Target, a phycobilisome protein from Alicyclobacillus: MDAAEMEWARSVVESMYADHPELYDRYGERGREKCLEDNLHHVRHLRTCYELQDARFFVDYARWLDGILRAHGMETEHLLDNFRRMLDTVASVSSLSAAERTWYTSCLHQACEMLRVRQEG

Starting binder, a nanobody (VHH): QVQLVESGGGLVQAGGSLRLSCAASRYIDNPLLSAWFRRAPGKEREFVAAIFVDDDRTYYADSVKGRFTISRDHAKNTVSLQMNSLRPEDTAVYYCAIETYRDDGGTLVLEDYWGQGTRVTVSA

Predicted structure:
């Protein structure tokens, strides 16, 4: 993972905490560190999705993660908000090729749609 | 720290077969997926195959579809890669990876474990 992708993950986490300052009160600094680690995992799985040329890989990852988070009392909206922020900012990641941006966008969009359905169903 | 150890690499003639295995230095609880990657001389590391624990759904790079099979042994918690119809372009160092979830004092942690690699050489 290159420096621009790492900074992307950091910026996504910062935007989540800027809009949801109660996350500090609820989970502390340790929670923010874990949120960053999770976002680095999201980026790595997006790269694998690109290498596979198969968005289902990322959607399966997202479904599994949502199931774990829900089992631990977190709502699907948390993961959906995370992925939406990634989707909204992926075009600005300077190190991605056009093909990588296209694939990351497709994977994130499909994962968001899957999560939205689970949230509303 | 959990360490993954690959085995089964070696020298084989084109058209031959090898089976790679990956074992953890200790039991890994709640694995999500296991995967194989490879790095050929002078090239970047590339994805080969993955298997998801919950339903054994598999994914393969186009270059190995139909020739390689990833599988898990649930009792031993090991992952294997059966490589058939090997070609010289399959020559690489093969790495095992396992991703897991664990509860670290009430905080969920995604962990990646990687092996040091096993060398596969396919001669013409």
């Amino acid at each position: 993972m290159d420096a621009a992708e790492m900074e992307w993950a950091r910026s996504v986490v910062e935007s989540m905490y800027a809009d949801h300052p109660e996350l500090y009160d609820r989970y502390g600094e340790r929670g923010r560190e874990k949120c960053l680690e999770d976002n680095l995992h999201h980026v790595r799985h997006l790269r694998t999705c690109y290498e596979l040329q198969d968005a289902r890989f990322f959607v399966d990852y997202a479904r599994w993660l949502d199931g774990i988070l829900r089992a631990h009392g977190m709502e699907t909206e948390h993961l959906l908000d995370n992925f939406r922020r990634m989707l909204d900012t992926v075009a600005s990641v300077s190190s991605l090729s056009a093909a990588e941006r296209t694939w990351y966008t497709s994977c994130l969009h499909q994962a968001c749609e899957m999560l939205r359905v689970r949230q509303e169903g | 720290q959990v360490q993954l150890v690959e085995s089964g690499g070696g020298l084989v003639q084109a058209g031959g077969s090898l089976r790679l295995s990956c074992a953890a230095s200790r039991y890994i609880d709640n694995p999500l997926l296991s995967a194989w990657f490879r790095r050929a001389p002078g090239k970047e590391r590339e994805f080969v195959a993955a298997i998801f624990v919950d339903d054994d759904r598999t994914y393969y790079a186009d270059s190995v579809k139909g020739r390689f099979t990833i599988s898990r042994d649930h009792a031993k918690n090991t992952v294997s890669l059966q490589m058939n119809s090997l070609r010289p372009e399959d020559t690489a160092v093969y790495y095992c990876a396992i991703e897991t979830y664990r509860d670290d004092g009430g905080t969920l942690v995604l962990e990646d474990y990687w092996g040091q690699g096993t060398r596969v050489t396919v001669s013409a």

The site lay mostly on the target's helices. The nanobody's CDR2 loop covered target Leu52, Phe57, Asp60 and Tyr61, while CDR1 reached Tyr61 and Trp64. CDR3 spread from a largely hydrophobic patch of target Trp64, Ile68, Leu69 and His72 to a basic region containing Arg30, Lys34 and Arg44. Residues are numbered sequentially along each chain, without an antibody numbering scheme.

Every structure here, like every gain, loss or lack of change, was computed rather than measured. Each candidate was made from the running best, initially the starting nanobody, and compared with it.

## Candidate 1: Y59R

Y59R replaced a CDR2 tyrosine that lay against target Leu52, Asp54, Arg56 and Phe57 and hydrogen-bonded to Asp60. Predicted affinity was far lower, and the mutation was dropped. The candidate could not be placed reliably on the target. Losing the ring and bringing positive charge near target Arg56 may both have hurt.

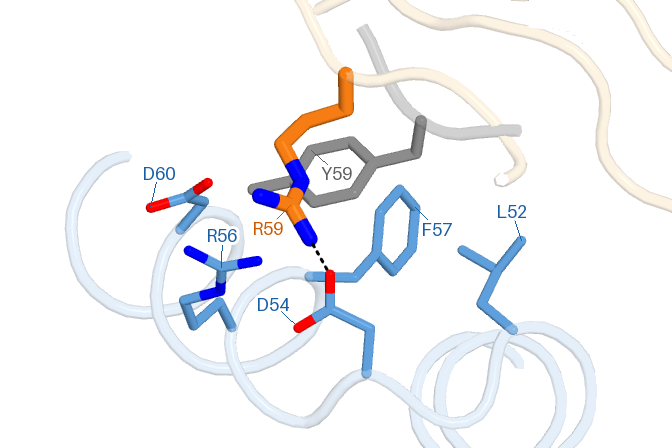
Y59R among target Leu52, Asp54, Arg56, Phe57 and Asp60, with the old side chain gray, the new one orange and target residues blue. Dashes in these pictures mark polar contacts in a single prediction; the discussion ignores those that don't recur across predictions.

## Candidate 2: Y101D and D103T

Both mutations fell in CDR3, where Tyr101 rested on target Trp64 and Ile68 and Asp103 grazed target His72. The pair was predicted to bind worse and was set aside. Asp101 held only target Ile68, while Thr103 remained peripheral. A charge on the hydrophobic patch was the likelier problem, though neither mutation was tried alone.

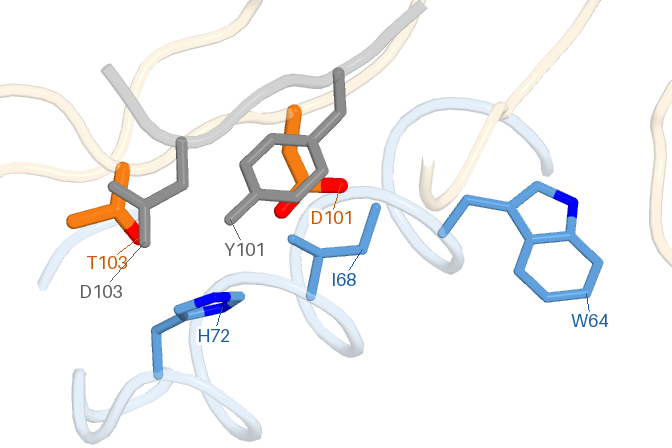
Y101D and D103T with target Trp64, Ile68 and His72.

## Candidate 3: R57H and T107D

R57H changed a CDR2 arginine salt-bridged to target Asp60 but close to Arg63, and T107D changed a CDR3 threonine touching target Lys34. Predicted affinity barely moved, so neither was kept. His57 hydrogen-bonded to target Asp60, and Asp107 formed salt bridges with target Arg30 and Lys34. The new charge pairs may have offset the lost one.

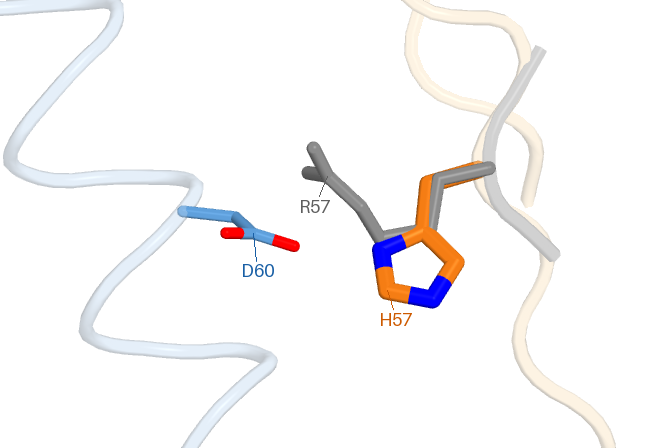
R57H beside target Asp60.

## Candidate 4: L32H and Y59S

L32H altered a CDR1 leucine lying against target Tyr61 and Trp64, while Y59S removed the ring spanning target Leu52, Asp54, Arg56 and Phe57. The result was a large predicted loss, and both were discarded. No dependable binding geometry emerged. This again suggested a need for the binder's Tyr59, although His32 could have contributed.

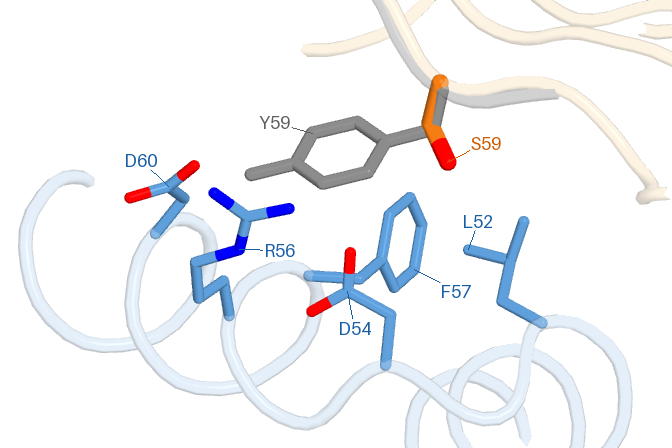
Y59S laid onto the earlier design's pose, with target Leu52, Asp54, Arg56, Phe57 and Asp60.

## Candidate 5: L32M and E99S

L32M changed the same leucine, and E99S removed a CDR3 glutamate that paired with target Arg44 and hydrogen-bonded to His45. The modelled interaction was about as strong as before, leaving the running best in place. Met32 preserved both aromatic contacts, whereas Ser99 only brushed target His45. The salt bridge seemed dispensable, unless the methionine compensated for it.

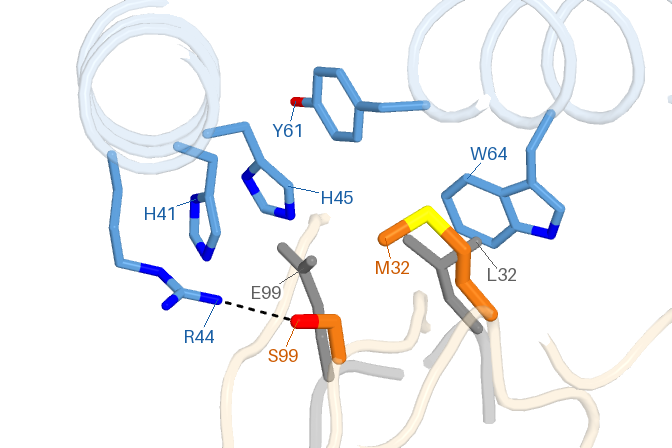
L32M and E99S with target His41, Arg44, His45, Tyr61 and Trp64.

## Candidate 6: L32G

L32G removed the CDR1 side chain touching target Tyr61 and Trp64 altogether. This candidate was predicted to bind far better and became the running best. Gly32 scarcely reached target Trp64, but other contacts shifted. Binder Tyr59 gained a hydrogen bond to the backbone of target Phe57, binder Glu99 met Trp64, and binder Leu110 met Leu65, while a few contacts disappeared. Less bulk, or glycine's backbone freedom, may have let the neighboring loops settle more comfortably.

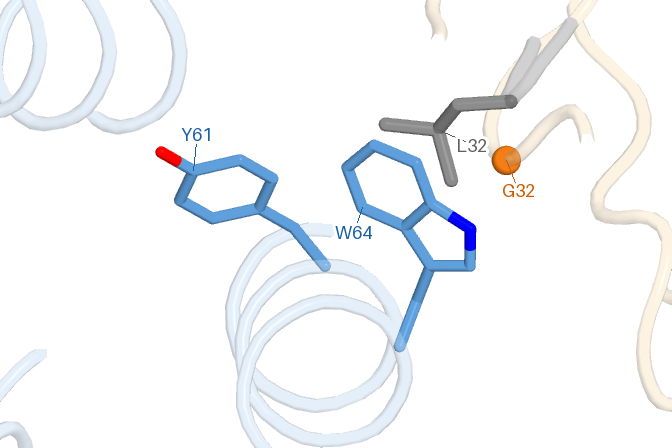
L32G beside target Tyr61 and Trp64.

## Candidate 7: N30L and T100Y

These mutations placed larger side chains at two marginal positions: binder Asn30 skimmed target Trp64 and Ile68, and binder Thr100 skimmed Trp64. The modelled interaction got weaker, and the pair was dropped. Neither new residue made substantial contact, and binder Tyr59 lost its bond to the backbone of target Phe57. The added bulk perhaps disturbed the loops without filling any useful space.

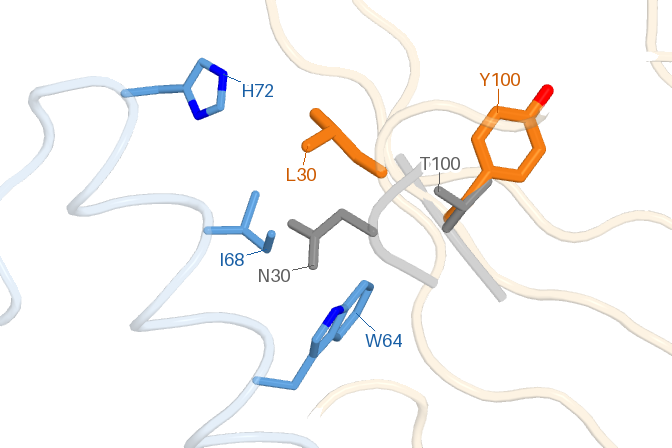
N30L and T100Y near target Trp64, Ile68 and His72.

## Candidate 8: N30D

N30D put a charge on the CDR1 position at the fringe of target Trp64 and Ile68. Predicted affinity stayed about level, and the asparagine remained. Asp30 made a backbone hydrogen bond with target Trp64, while binder Leu110 lost one with target His41, possibly an even trade.

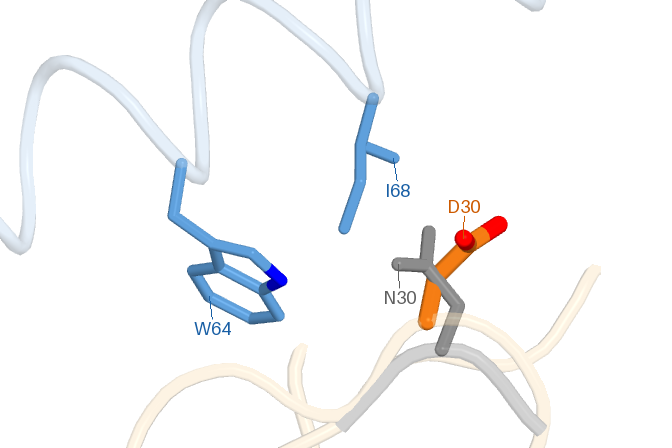
N30D near target Trp64 and Ile68.

## Candidate 9: L108P

L108P replaced a CDR3 leucine resting on target Leu69 and His72. There was no clear predicted gain or loss, and it was not adopted. Pro108 made no lasting contact, but binder Tyr101 picked up target Trp64, Leu65 and Leu69. One part of the loop apparently covered for another.

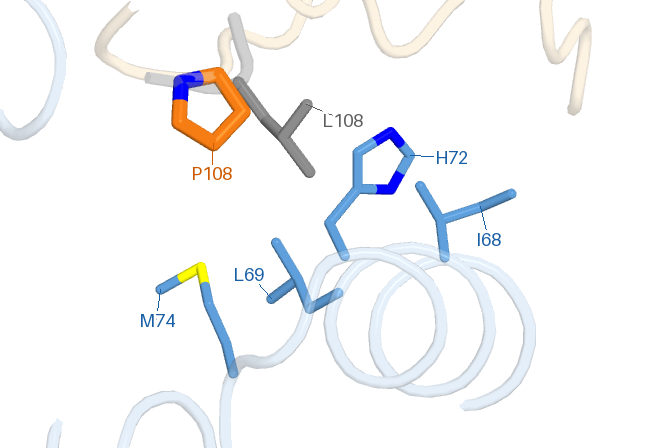
L108P with target Ile68, Leu69, His72 and Met74.

## Candidate 10: Y59M and L108W

Y59M replaced the tyrosine that now hydrogen-bonded to target Asp60 and the backbone of Arg56 and Phe57. L108W enlarged the residue on target Leu69 and His72. Together they brought a predicted loss and were rejected. Met59 retained much of the packing but lost target Leu52 and the hydrogen bonds. Trp108 kept target His72 and made a backbone hydrogen bond with Lys34. The missing tyrosine was a plausible cause, though the pairing left that open.

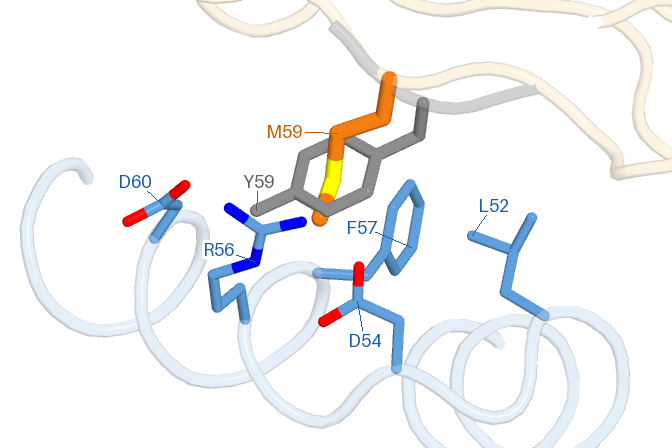
Y59M among target Leu52, Asp54, Arg56, Phe57 and Asp60.

## Candidate 11: D103Y

D103Y exchanged a CDR3 aspartate with no consistent target contact for an aromatic residue. The candidate was predicted to bind about equally well and went no further. Tyr103 leaned on target His72, and binder Leu108 reached target Met74. These contacts may have been too exposed to add much.

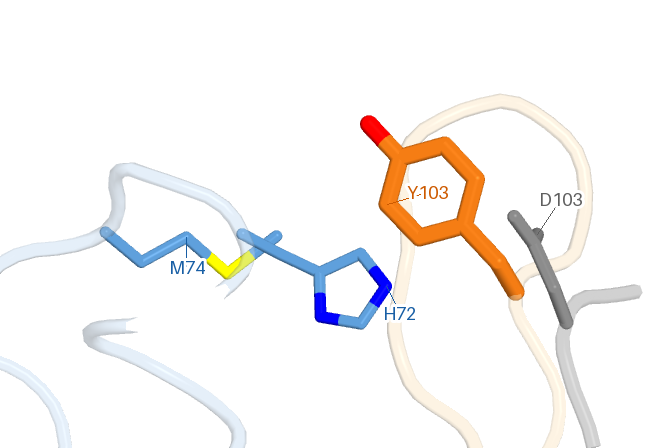
D103Y near target His72 and Met74.

## Candidate 12: V109Y

V109Y enlarged a CDR3 valine that touched target Lys34. Predicted affinity was higher, and the mutation joined L32G in the running best. Tyr109 had the same partner, but a broad ring can cover more of a lysine's hydrocarbon stem than valine can. Shifts elsewhere, including binder Tyr101 reaching target Leu65, may also have helped.

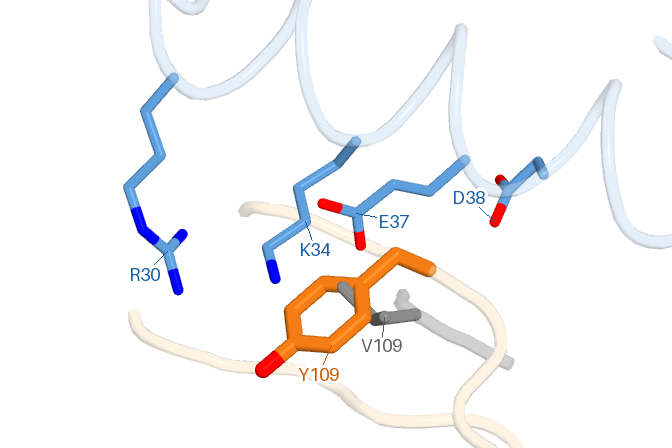
V109Y with target Arg30, Lys34, Glu37 and Asp38.

## Candidate 13: D103Q

D103Q neutralized binder Asp103, which by now sat against target His72. The modelled interaction held roughly steady, so the aspartate stayed. Gln103 touched the same histidine, suggesting that this contact did not require a negative charge.

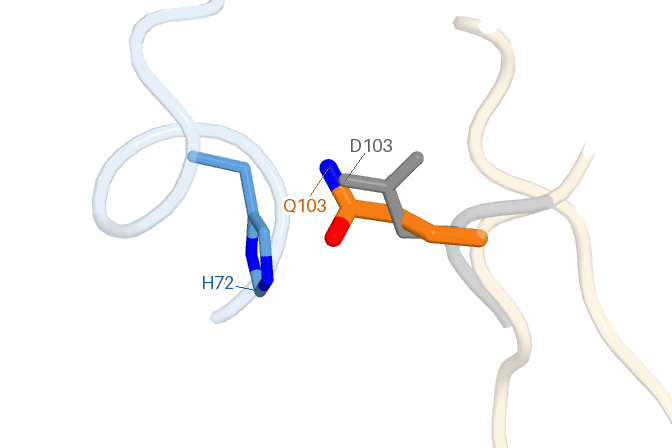
D103Q beside target His72.

## Candidate 14: N30G and D103R

N30G removed a side chain now resting on target Ile68, and D103R reversed the charge beside target His72. Predicted affinity was essentially unchanged, and neither was carried forward. Gly30 made a backbone hydrogen bond with target Trp64, and Arg103 maintained the histidine contact. Both positions appeared to accept quite different chemistry.

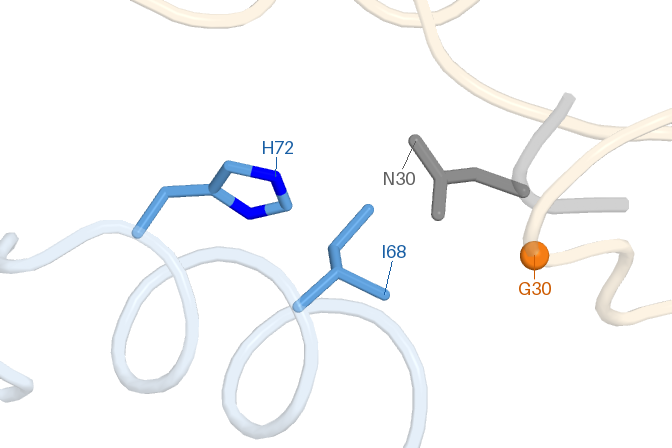
N30G near target Ile68 and His72.

## Candidate 15: D55N and T100A

D55N neutralized a CDR2 aspartate lacking a stable target partner, and T100A trimmed the threonine that grazed target Trp64. The modelled interaction got stronger, and both entered the running best. Asn55 hydrogen-bonded to target Asp60, while Ala100 stayed marginal. An amide can donate a hydrogen bond to a carboxylate that another acid would repel, making D55N an attractive explanation, but its effect was not separated from that of T100A.

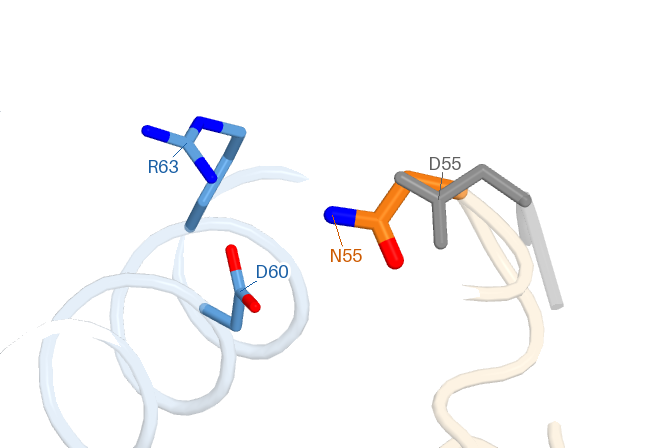
D55N with target Asp60 and Arg63.

## Candidate 16: N30D and Y101L

N30D revisited the asparagine on target Ile68, while Y101L shrank a side chain spread across target Trp64, Leu65, Ile68 and Leu69. The pair gave a predicted gain and was kept. Leu101 settled against target Ile68, Leu69 and His72, and binder Asp30 and Asp103 both gained hydrogen bonds to that histidine. Either a better hydrophobic fit or the new polar contacts could have been responsible.

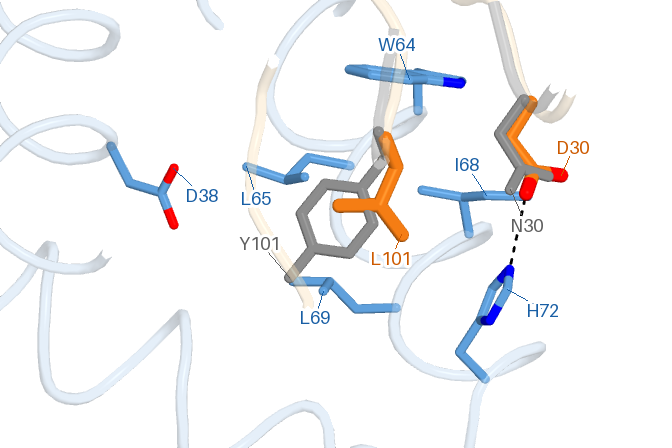
Y101L and N30D with target Trp64, Leu65, Ile68, Leu69 and His72.

## Candidate 17: D30N

D30N reverted the aspartate that touched target Ile68 and hydrogen-bonded to His72, leaving binder Leu101 in place. It was predicted to bind much the same, so the running best retained Asp30. Asn30 still touched target Ile68, but both new hydrogen bonds to His72 vanished. That pointed to Y101L as the main source of the preceding predicted gain.

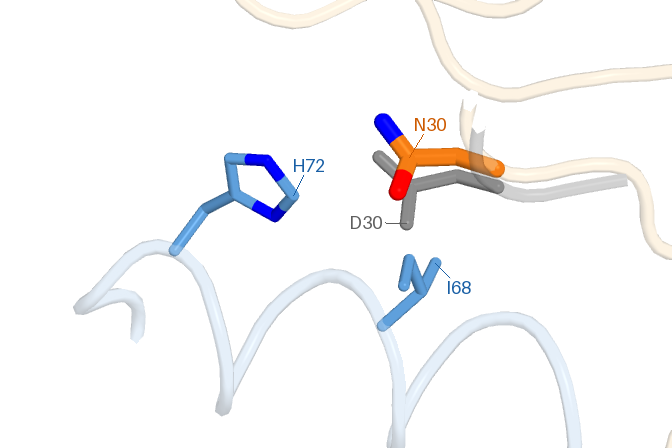
D30N beside target Ile68 and His72.

## The overall best and what the target wants

Candidate 16 was the overall best. It carried N30D, L32G, D55N, T100A, Y101L and V109Y, and was predicted to bind far better than the starting nanobody, with a confidently modelled interface.

Its sequence: QVQLVESGGGLVQAGGSLRLSCAASRYIDDPGLSAWFRRAPGKEREFVAAIFVDNDRTYYADSVKGRFTISRDHAKNTVSLQMNSLRPEDTAVYYCAIEALRDDGGTLYLEDYWGQGTRVTVSA

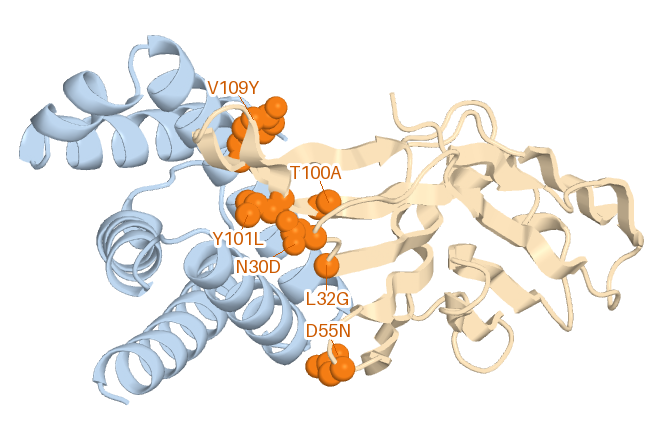
The whole final complex, with the target pale blue, the binder pale orange and side chains that differ from the start as orange spheres.

In CDR2, the predictions favored tyrosine at binder position 59, combining ring packing on target Leu52 and Phe57 with hydrogen bonds to Asp60 and the nearby backbone. Binder Leu33, Phe47 and Phe52 supplied surrounding hydrophobic contacts, though they were never varied. Target Asp60 was also met by binder Arg57 and a neutral Asn55, the latter favored together with a small Ala100.

Around target Trp64, fit seemed to matter more than size. The predictions favored glycine at binder position 32, the only large step forward, and leucine at 101 against target Ile68 and Leu69. Binder Leu110, also never varied, lay across target His41, Tyr61, Trp64 and Leu65. Beside target Lys34, tyrosine was preferred to valine at binder position 109.

Binder position 103 tolerated varied side chains, and extra salt bridges or peripheral hydrogen bonds did not reliably raise predicted affinity. The clearest thing to avoid was replacing binder Tyr59, since every candidate that did so was predicted to bind worse. With less certainty, because the mutations came in pairs, the predictions also argued against an acid at binder position 101 and against adding bulk at 30 and 100 together.